# Side-chain swaps in an antibody Fv against 3-deoxy-D-manno-octulosonate 8-phosphate phosphatase

Target, bacterial 3-deoxy-D-manno-octulosonate 8-phosphate phosphatase: MTELDPLLERVRVAIFDFDGVFTDNRVWVNEHGEELLAFSRSDGLGLRRLDEVGVEYLIVSMEQNPIVGARAQKLMVNCEQGVGDKLAVVRERTERLGVSLEQTAFVGNDVNDTECLRAVGLPVVPADAWPEVKPLARWVLSRAGGDGCVREFCDAVWQAQHR

Starting Fv, numbered sequentially along each chain: VH: QVQLVQSGPEVKKPGTSMKISCKASGFTFSDHYIQWVRQARGQRLEWIGWIKPMTGVANYAQKFQERVTITRDMSTSTAYMELSSLRSEDTAVYYCAAGERLASGFAYWGQGTLVTVSS VL: DIQMTQSPSSLSASVGDRVTITCRASQSVGKRLNWYQQKPGRAPKLLIYAASKLQSGVPSRFSGSGSGTDFTLTISSLQPEDFATYYCQQVGGRPYTFGQGTKLEIK

Backbone model:
Amino acid sequence: MTELDPLLERVRVAIFDFDGVFTDNRVWVNEHGEELLAFSRSDGLGLRRLDEVGVEYLIVSMEQNPIVGARAQKLMVNCEQGVGDKLAVVRERTERLGVSLEQTAFVGNDVNDTECLRAVGLPVVPADAWPEVKPLARWVLSRAGGDGCVREFCDAVWQAQHR
Amino acid sequence: QVQLVQSGPEVKKPGTSMKISCKASGFTFSDHYIQWVRQARGQRLEWIGWIKPMTGVANYAQKFQERVTITRDMSTSTAYMELSSLRSEDTAVYYCAAGERLASGFAYWGQGTLVTVSS
Amino acid sequence: DIQMTQSPSSLSASVGDRVTITCRASQSVGKRLNWYQQKPGRAPKLLIYAASKLQSGVPSRFSGSGSGTDFTLTISSLQPEDFATYYCQQVGGRPYTFGQGTKLEIK
Repeated sequence: MTELDPLLERVRVAIFDFDGVFTDNRVWVNEHGEELLAFSRSDGLGLRRLDEVGVEYLIVSMEQNPIVGARAQKLMVNCEQGVGDKLAVVRERTERLGVSLEQTAFVGNDVNDTECLRAVGLPVVPADAWPEVKPLARWVLSRAGGDGCVREFCDAVWQAQHR
Repeated sequence: QVQLVQSGPEVKKPGTSMKISCKASGFTFSDHYIQWVRQARGQRLEWIGWIKPMTGVANYAQKFQERVTITRDMSTSTAYMELSSLRSEDTAVYYCAAGERLASGFAYWGQGTLVTVSS
Repeated sequence: DIQMTQSPSSLSASVGDRVTITCRASQSVGKRLNWYQQKPGRAPKLLIYAASKLQSGVPSRFSGSGSGTDFTLTISSLQPEDFATYYCQQVGGRPYTFGQGTKLEIK
């Protein structure tokens, strides 16, 4: 990852969309209308690697379903859900951290992430991101949403910063 | 109401270890970082390390990496810092301080713990 | 390590004066710079975080500015209770180092 290394070394905060990043955008629904989502078990280990190098991270989601909060709690990740304007949250949190947008990575997958992907220094998308947003990314991950893309991202940041 | 209460002063011989506790109350322990900082008489504040209580992951200044261990107990909302192989130059006041995750500042400070290392 | 250098090391000023204290980092820390006040025998008190954001409960006569490597703490109208030592701390890169301090004495 030679041309990405300076960008990865610069990351101080990573902001993740939830759907299509931690998930594959599929929902299991039973006859009572109860929804289930599938997640990769490897994502938690990746996030702990971000802890090892002192990179902050959070989930920002427009989704209001409480399963987002439940998963974030299990992963030990701060979560802003039910958000109307993701970029406003990104700007507010980077200001509180004293981090510039150039030191910010955003992992998103769909057109509602366009403004965030354009604004940050390291725009990232999973392999199965919608075609409209792939050109916005400085990095297209090899793994798909819900299939270890979060772990892939975290490992690369860790590899660039842990020495 | 918000408090970080540290364990009391210690007098130690060179080559031994010391362990300081820092009990938090009045805020959600898991939503903060806990940093450990020391200050020798007449000297600047020196960062030792910090811990993220939610995950238990700690980071240390390289100077201390071989001798320091920072831990926490979520059930008592208490952080701990242990420094081994003590030397006379480790004589200082040791502070714990809490800062919210996803912010940069450390708003809450313990009262300090004097550790004196002398033969 | 990122070295933090404060200027001046000490100064004397009168009640009502405007006081500025500077802090310089050996490499960029963005805006990840905190300012603390410390009185003798007491723990530090956070004044400013993220270079310019005023901590809750801190008087508005305190302000901070700067980014990258050069930072300034300003007290717009010095009060008797502002006699203390002031420290900056960078949290932009590990280890999260402090400046050597600026002792402010009231004339």

All structures and binding changes described here were predicted by computer, not measured.

## VH L102I

With VH L102I, the binder was predicted to hold the target far less firmly than the starting design did. The leucine, in CDR-H3, had rested against target N78 and L97, and with isoleucine the complex could not be modelled reliably. The two residues are equally large and hydrophobic, but isoleucine branches closer to the backbone, so shape probably mattered here.

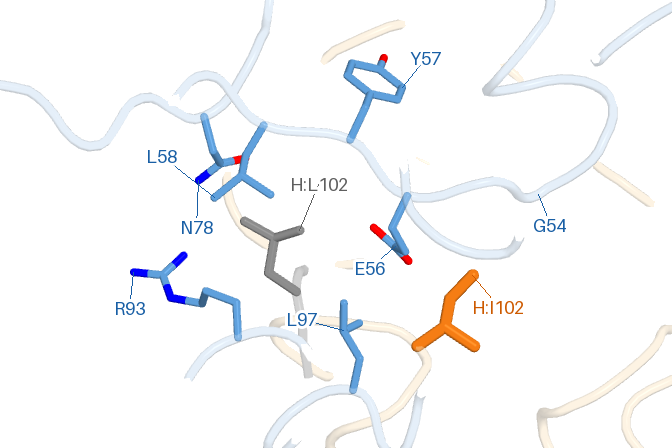
VH L102I laid onto the earlier pose near target N78 and L97, with the old side chain gray, the new one orange and target residues blue. Here and below, any dashes link polar atoms that lie close in one sampled model; the text follows the consensus of the predictions, so the two can differ.

## VH L102F + VH S104T + VL R32F

VH L102F + VH S104T + VL R32F was flagged for a large predicted affinity loss. Besides replacing the leucine, this variant changed VH S104, which grazed target R96 and L97. It also removed VL R32 of CDR-L1, which hydrogen-bonded to the backbone of target L97 and G98 and lay against G98 and V99. No dependable binding arrangement emerged. The rigid rings may have fitted poorly, but no single swap could be blamed.

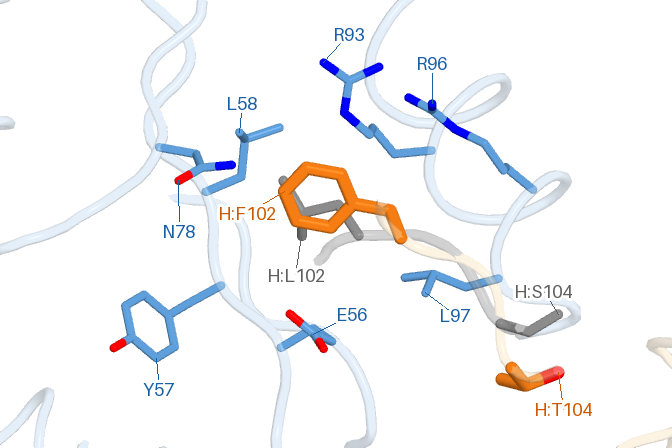
VH L102F and VH S104T, shown with target L58, N78, R96 and L97.

## VH R101N + VH A103F + VL G30A

What VH R101N + VH A103F + VL G30A did was reduce predicted binding. VH R101 had hydrogen-bonded to target N78, whereas the shorter asparagine sat against target L97. VH F103 made only glancing contacts, much like the alanine before it, and VL A30 lost the glycine's faint touch on target G98.

The whole binder also shifted. VH L102 moved from target N78 to G54, VL K31 lost its hold on target G98, and VL R32 came close to target R12. Lost contacts and neighbouring positive charges could both have contributed, so the starting design remained the best so far.

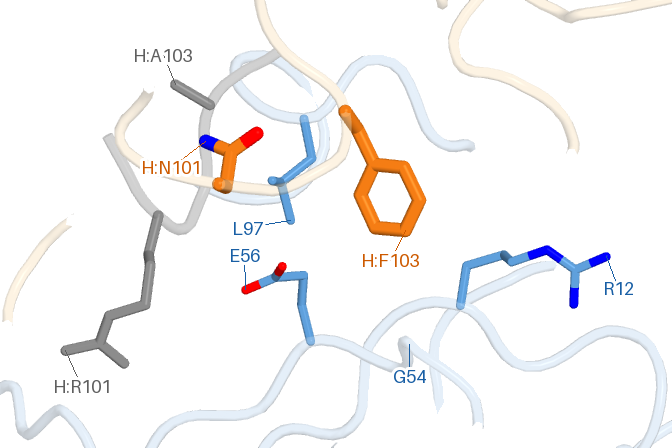
VH A103F and VH R101N near target R12, G54, E56 and L97, with the old binder laid onto the new pose.

## VH L102I + VL V29H + VL K53L

Following VH L102I + VL V29H + VL K53L, the target was expected to be bound far worse than by the best design so far. VL V29 had only brushed target G98, but VL K53 in CDR-L2 had formed a salt bridge with target E95, which leucine cannot do. The model found no convincing complex. Since VH L102I had done the same alone, this variant said little about the VL swaps, except that they did not rescue it.

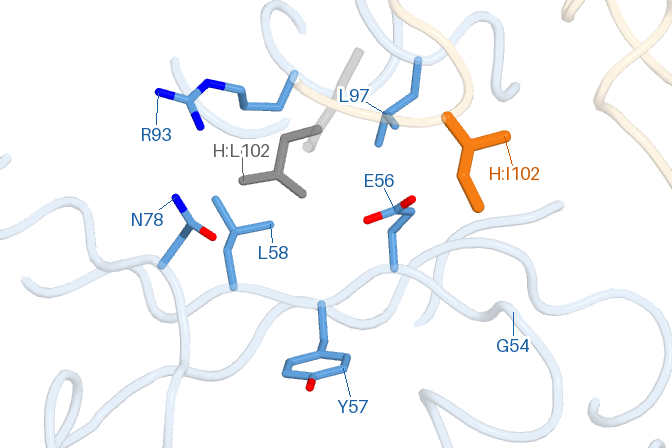
VH L102I laid onto the earlier pose, among target E56, L58, N78 and L97.

## VH Y33R + VH R101L + VL G92S

Given VH Y33R + VH R101L + VL G92S, the binder was predicted to bind the target better. In CDR-H1, VH Y33 had hydrogen-bonded to and leaned against E56, on a target strand. Arginine made a salt bridge there instead, a natural match for a carboxylate. VH L101 gave up the hydrogen bond to target N78, and VL S92 lost the glycine's backbone hydrogen bond to target R12, leaving both only lightly engaged.

Elsewhere, VL Y49 and VL K53 settled against target R96, and VH L102 traded target N78 for R93. VL K31 and VL R32 lost their backbone bonds with target G98. The salt bridge was a plausible source of the gain, though no variant isolated it. All three swaps were carried forward in the new best design so far.

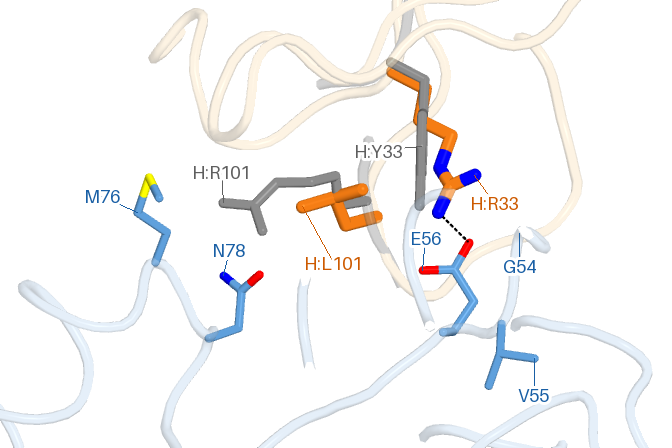
VH Y33R and VH R101L, shown with target G54, E56, M76 and N78.

## VL A50E

Once the binder acquired VL A50E, the complex was computed to be far less stable. The small CDR-L2 alanine had skimmed target E95 through G98, where a helix runs into a loop. With glutamate, the binder could not be placed with confidence. A longer, charged side chain may have lacked room, and it could also have been repelled by target E95.

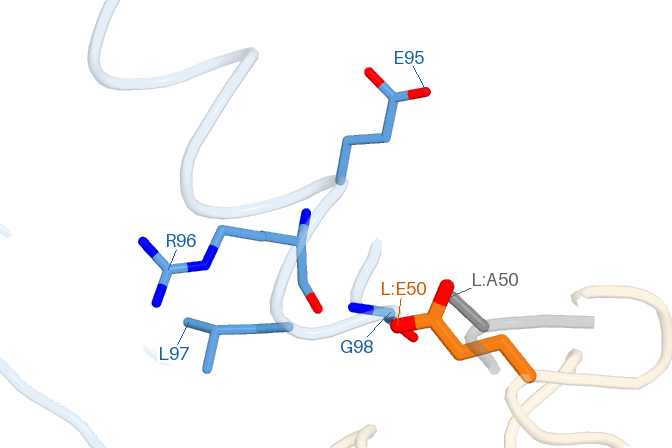
VL A50E beside target E95, R96, L97 and G98.

## VL R32Y

With VL R32Y, the modelled binder held the target much less firmly. The arginine had hydrogen-bonded to the backbone of target L97 and lain along G98 and V99, while tyrosine yielded no trustworthy structure. This echoed the variant containing VL R32F and suggested that a broad, stiff ring suited this loop less well than a slender, flexible side chain.

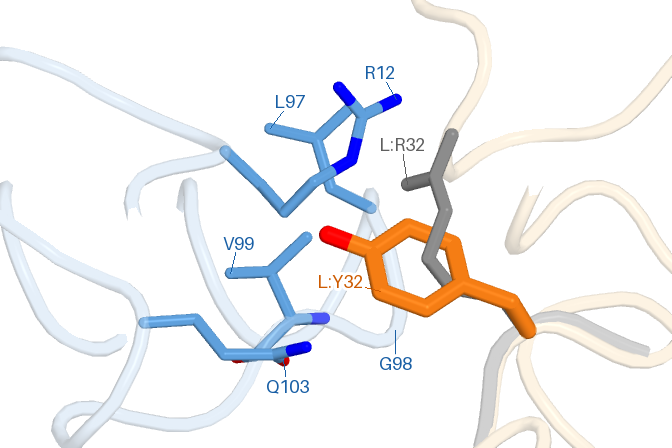
VL R32Y laid onto the earlier pose near target R12, L97, G98 and V99.

## VH V57L + VH S104R + VL A50V

VH V57L + VH S104R + VL A50V was flagged for a steep fall in predicted affinity. VH V57 in CDR-H2 had nestled against target D51 and E52. In the best design so far, VH S104 made a backbone hydrogen bond with target R96 and rested on L97, close to the stretch that VL A50 skimmed. Every swap added bulk, and the prediction gave no credible complex. Crowding was a reasonable guess, but its location stayed unknown.

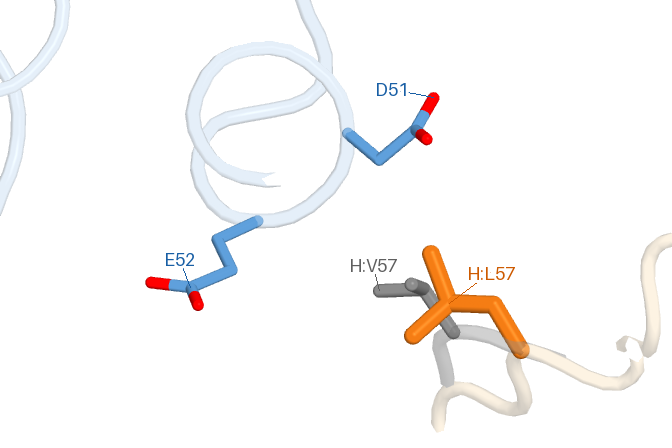
VH V57L next to target D51 and E52.

## VL K31T

What VL K31T did was weaken the computed binding. The CDR-L1 lysine had lain against target G98. Threonine hydrogen-bonded to that residue's backbone instead, and VH L101 gained a backbone hydrogen bond to target R96. The contacts did not explain the loss, a reminder that added hydrogen bonds need not improve a design. The lysine was kept.

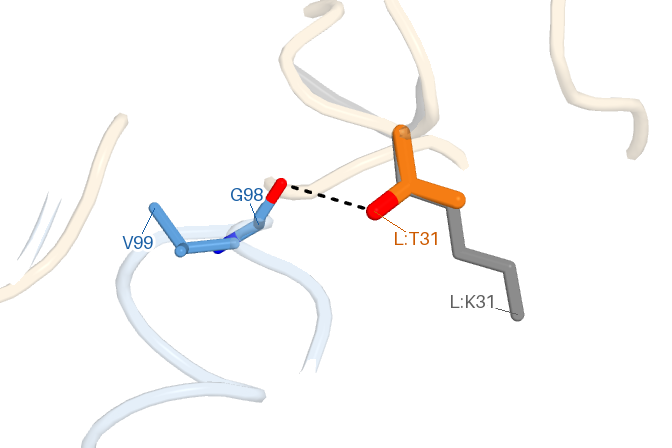
VL K31T beside target G98 and V99.

## VH R33H + VH S104M + VL R94I

Following VH R33H + VH S104M + VL R94I, the target was predicted to be bound much worse than by the best design so far. Histidine, shorter than arginine and mostly uncharged, lost the salt bridge from VH position 33 to target E56. VH M104 still rested on target L97 but lacked the backbone bond with R96. In CDR-L3, VL R94 had touched target V53 and hydrogen-bonded to its backbone, whereas isoleucine found no lasting partner.

VH W50 also came away from target G54, and VL K53 from target R96. With polar contacts lost at every swapped site, the damage may well have been shared.

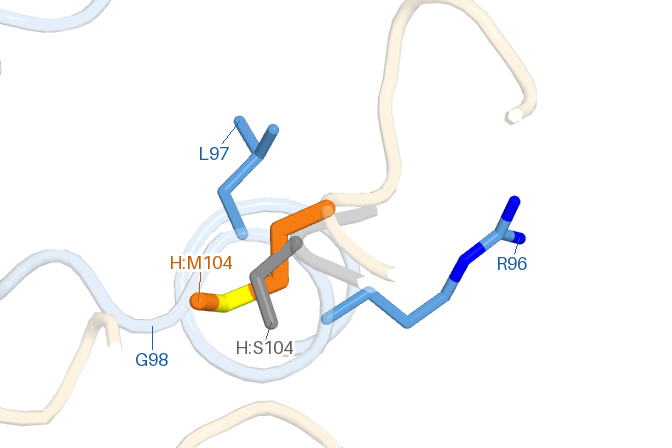
VH S104M alongside target R96, L97 and G98.

## VL R32Q

Given VL R32Q, the binder was expected to bind the target better. Glutamine dropped the arginine's hydrogen bond to target L97 but stayed against G98 and V99. Both VL Q32 and its neighbour VL K31 regained backbone-to-backbone hydrogen bonds with target G98.

The shorter, flexible side chain probably let CDR-L1 seat closely against the target loop. Removing a positive charge near target R12 may have helped too, but charge could not be the whole story, because tyrosine had also removed it. The swap was carried forward into the new best design so far.

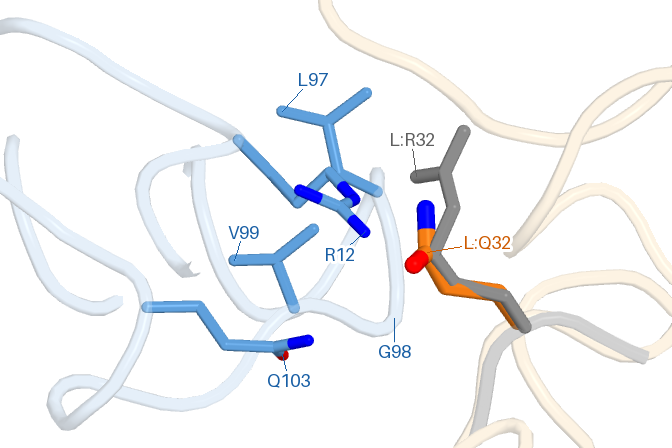
VL R32Q with target R12, L97, G98 and V99.

## VL A50K

When the binder acquired VL A50K, the predicted complex became much less stable. Lysine might have paired with target E95, yet the alanine's light contacts with E95 through G98 gave way to a structure too uncertain to interpret. Since either charge had fared badly here, limited space or the cost of burying a charge seemed likelier than simple repulsion.

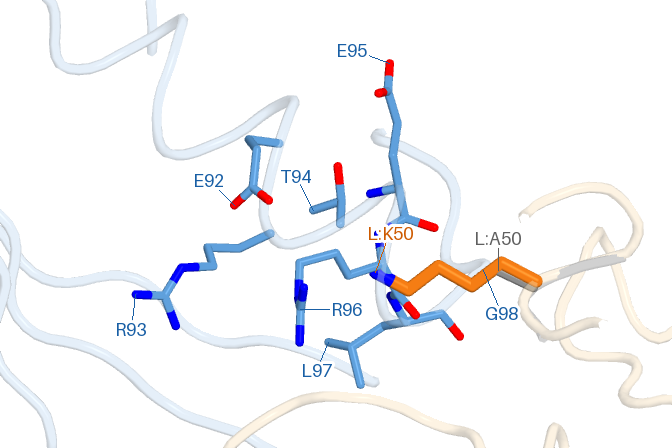
VL A50K laid onto the earlier pose, near target E95, R96, L97 and G98.

## VL Y49R

With VL Y49R, the binder was predicted to hold the target far less firmly. This framework tyrosine had lain against target R96. Arginine hardly reached that residue, and VL K53 lost contact with it too. An aromatic ring offers a good surface for an arginine side chain, whereas another positive charge probably repelled it.

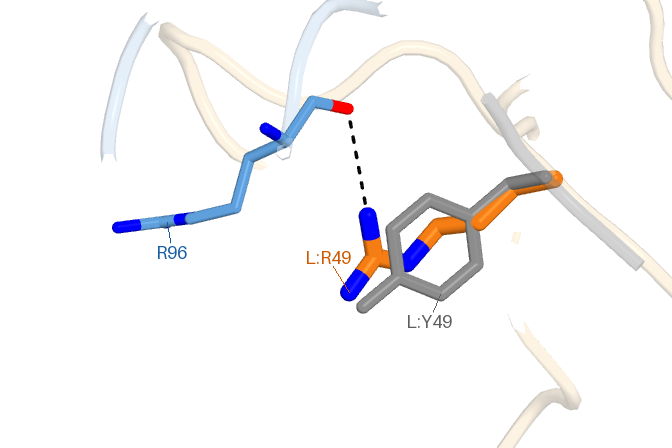
VL Y49R next to target R96.

## VH L102N + VL K31S + VL A50V

VH L102N + VL K31S + VL A50V was flagged for a major loss of predicted affinity. VH L102 had by then settled among target E56, L58 and L97, but the polar asparagine only grazed N78 and L97. VL S31 lost the lysine's close contact and backbone bond with target G98, while VL V50 pressed against that glycine.

VH R33 gained a hydrogen bond to the backbone of target G54. However, VH K52 lost its bond to target Y57, and VH S104 let go of target R96 and L97. Losing the leucine's hydrophobic fit plausibly contributed, although the swaps could not be separated.

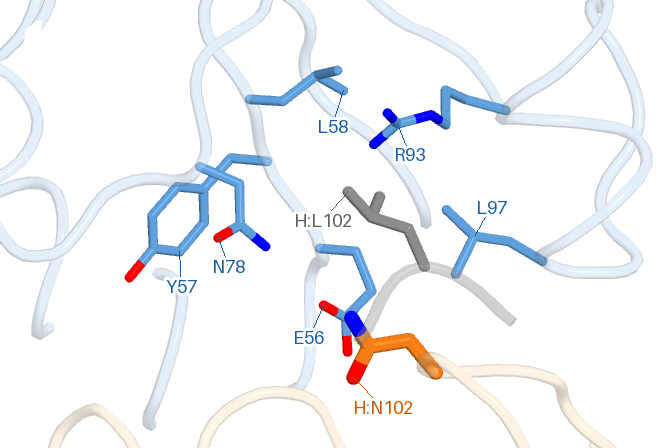
VH L102N among target E56, L58, N78 and L97.

## The best design and what the target wants

The best design overall carried VH Y33R + VH R101L + VL G92S + VL R32Q. It was predicted to bind far better than the start, with a confidently modelled interface.

Its sequence: VH: QVQLVQSGPEVKKPGTSMKISCKASGFTFSDHRIQWVRQARGQRLEWIGWIKPMTGVANYAQKFQERVTITRDMSTSTAYMELSSLRSEDTAVYYCAAGELLASGFAYWGQGTLVTVSS VL: DIQMTQSPSSLSASVGDRVTITCRASQSVGKQLNWYQQKPGRAPKLLIYAASKLQSGVPSRFSGSGSGTDFTLTISSLQPEDFATYYCQQVSGRPYTFGQGTKLEIK

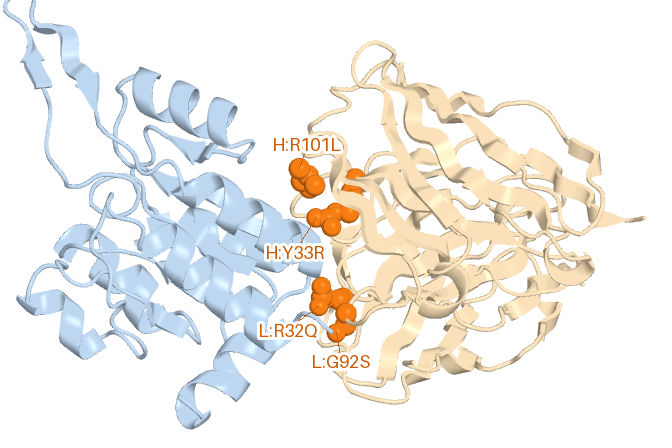
The whole final complex, with the target pale blue, the binder pale orange and the side chains that differ from the start as orange spheres.

The predictions favored positive charges facing the target's acidic residues, with VH R33 paired to E56 and VH K52 to D51. VH M54, T55 and V57 covered the neighbouring surface, while VL R94 held the backbone of target V53. Several of these residues were never swapped alone or at all, so their importance was inferred from contacts.

Against target L58 and L97, the predictions favored leucine at VH 102, where even isoleucine fell far short. Target R96 was best served by a ring at VL Y49, a salt bridge from VH E100 and a backbone bond from the small VH S104. The target loop at G98 favored backbone pairing with CDR-L1, with lysine at VL 31 and a flexible, neutral glutamine at VL 32.

The predictions argued against rings at VL 32, short hydroxyl side chains at VL 31, a positive charge at VL 49 and either charge at VL 50. Every variant that enlarged VL A50 or VH S104 also fared much worse, though swaps at VH S104 were only seen in combination.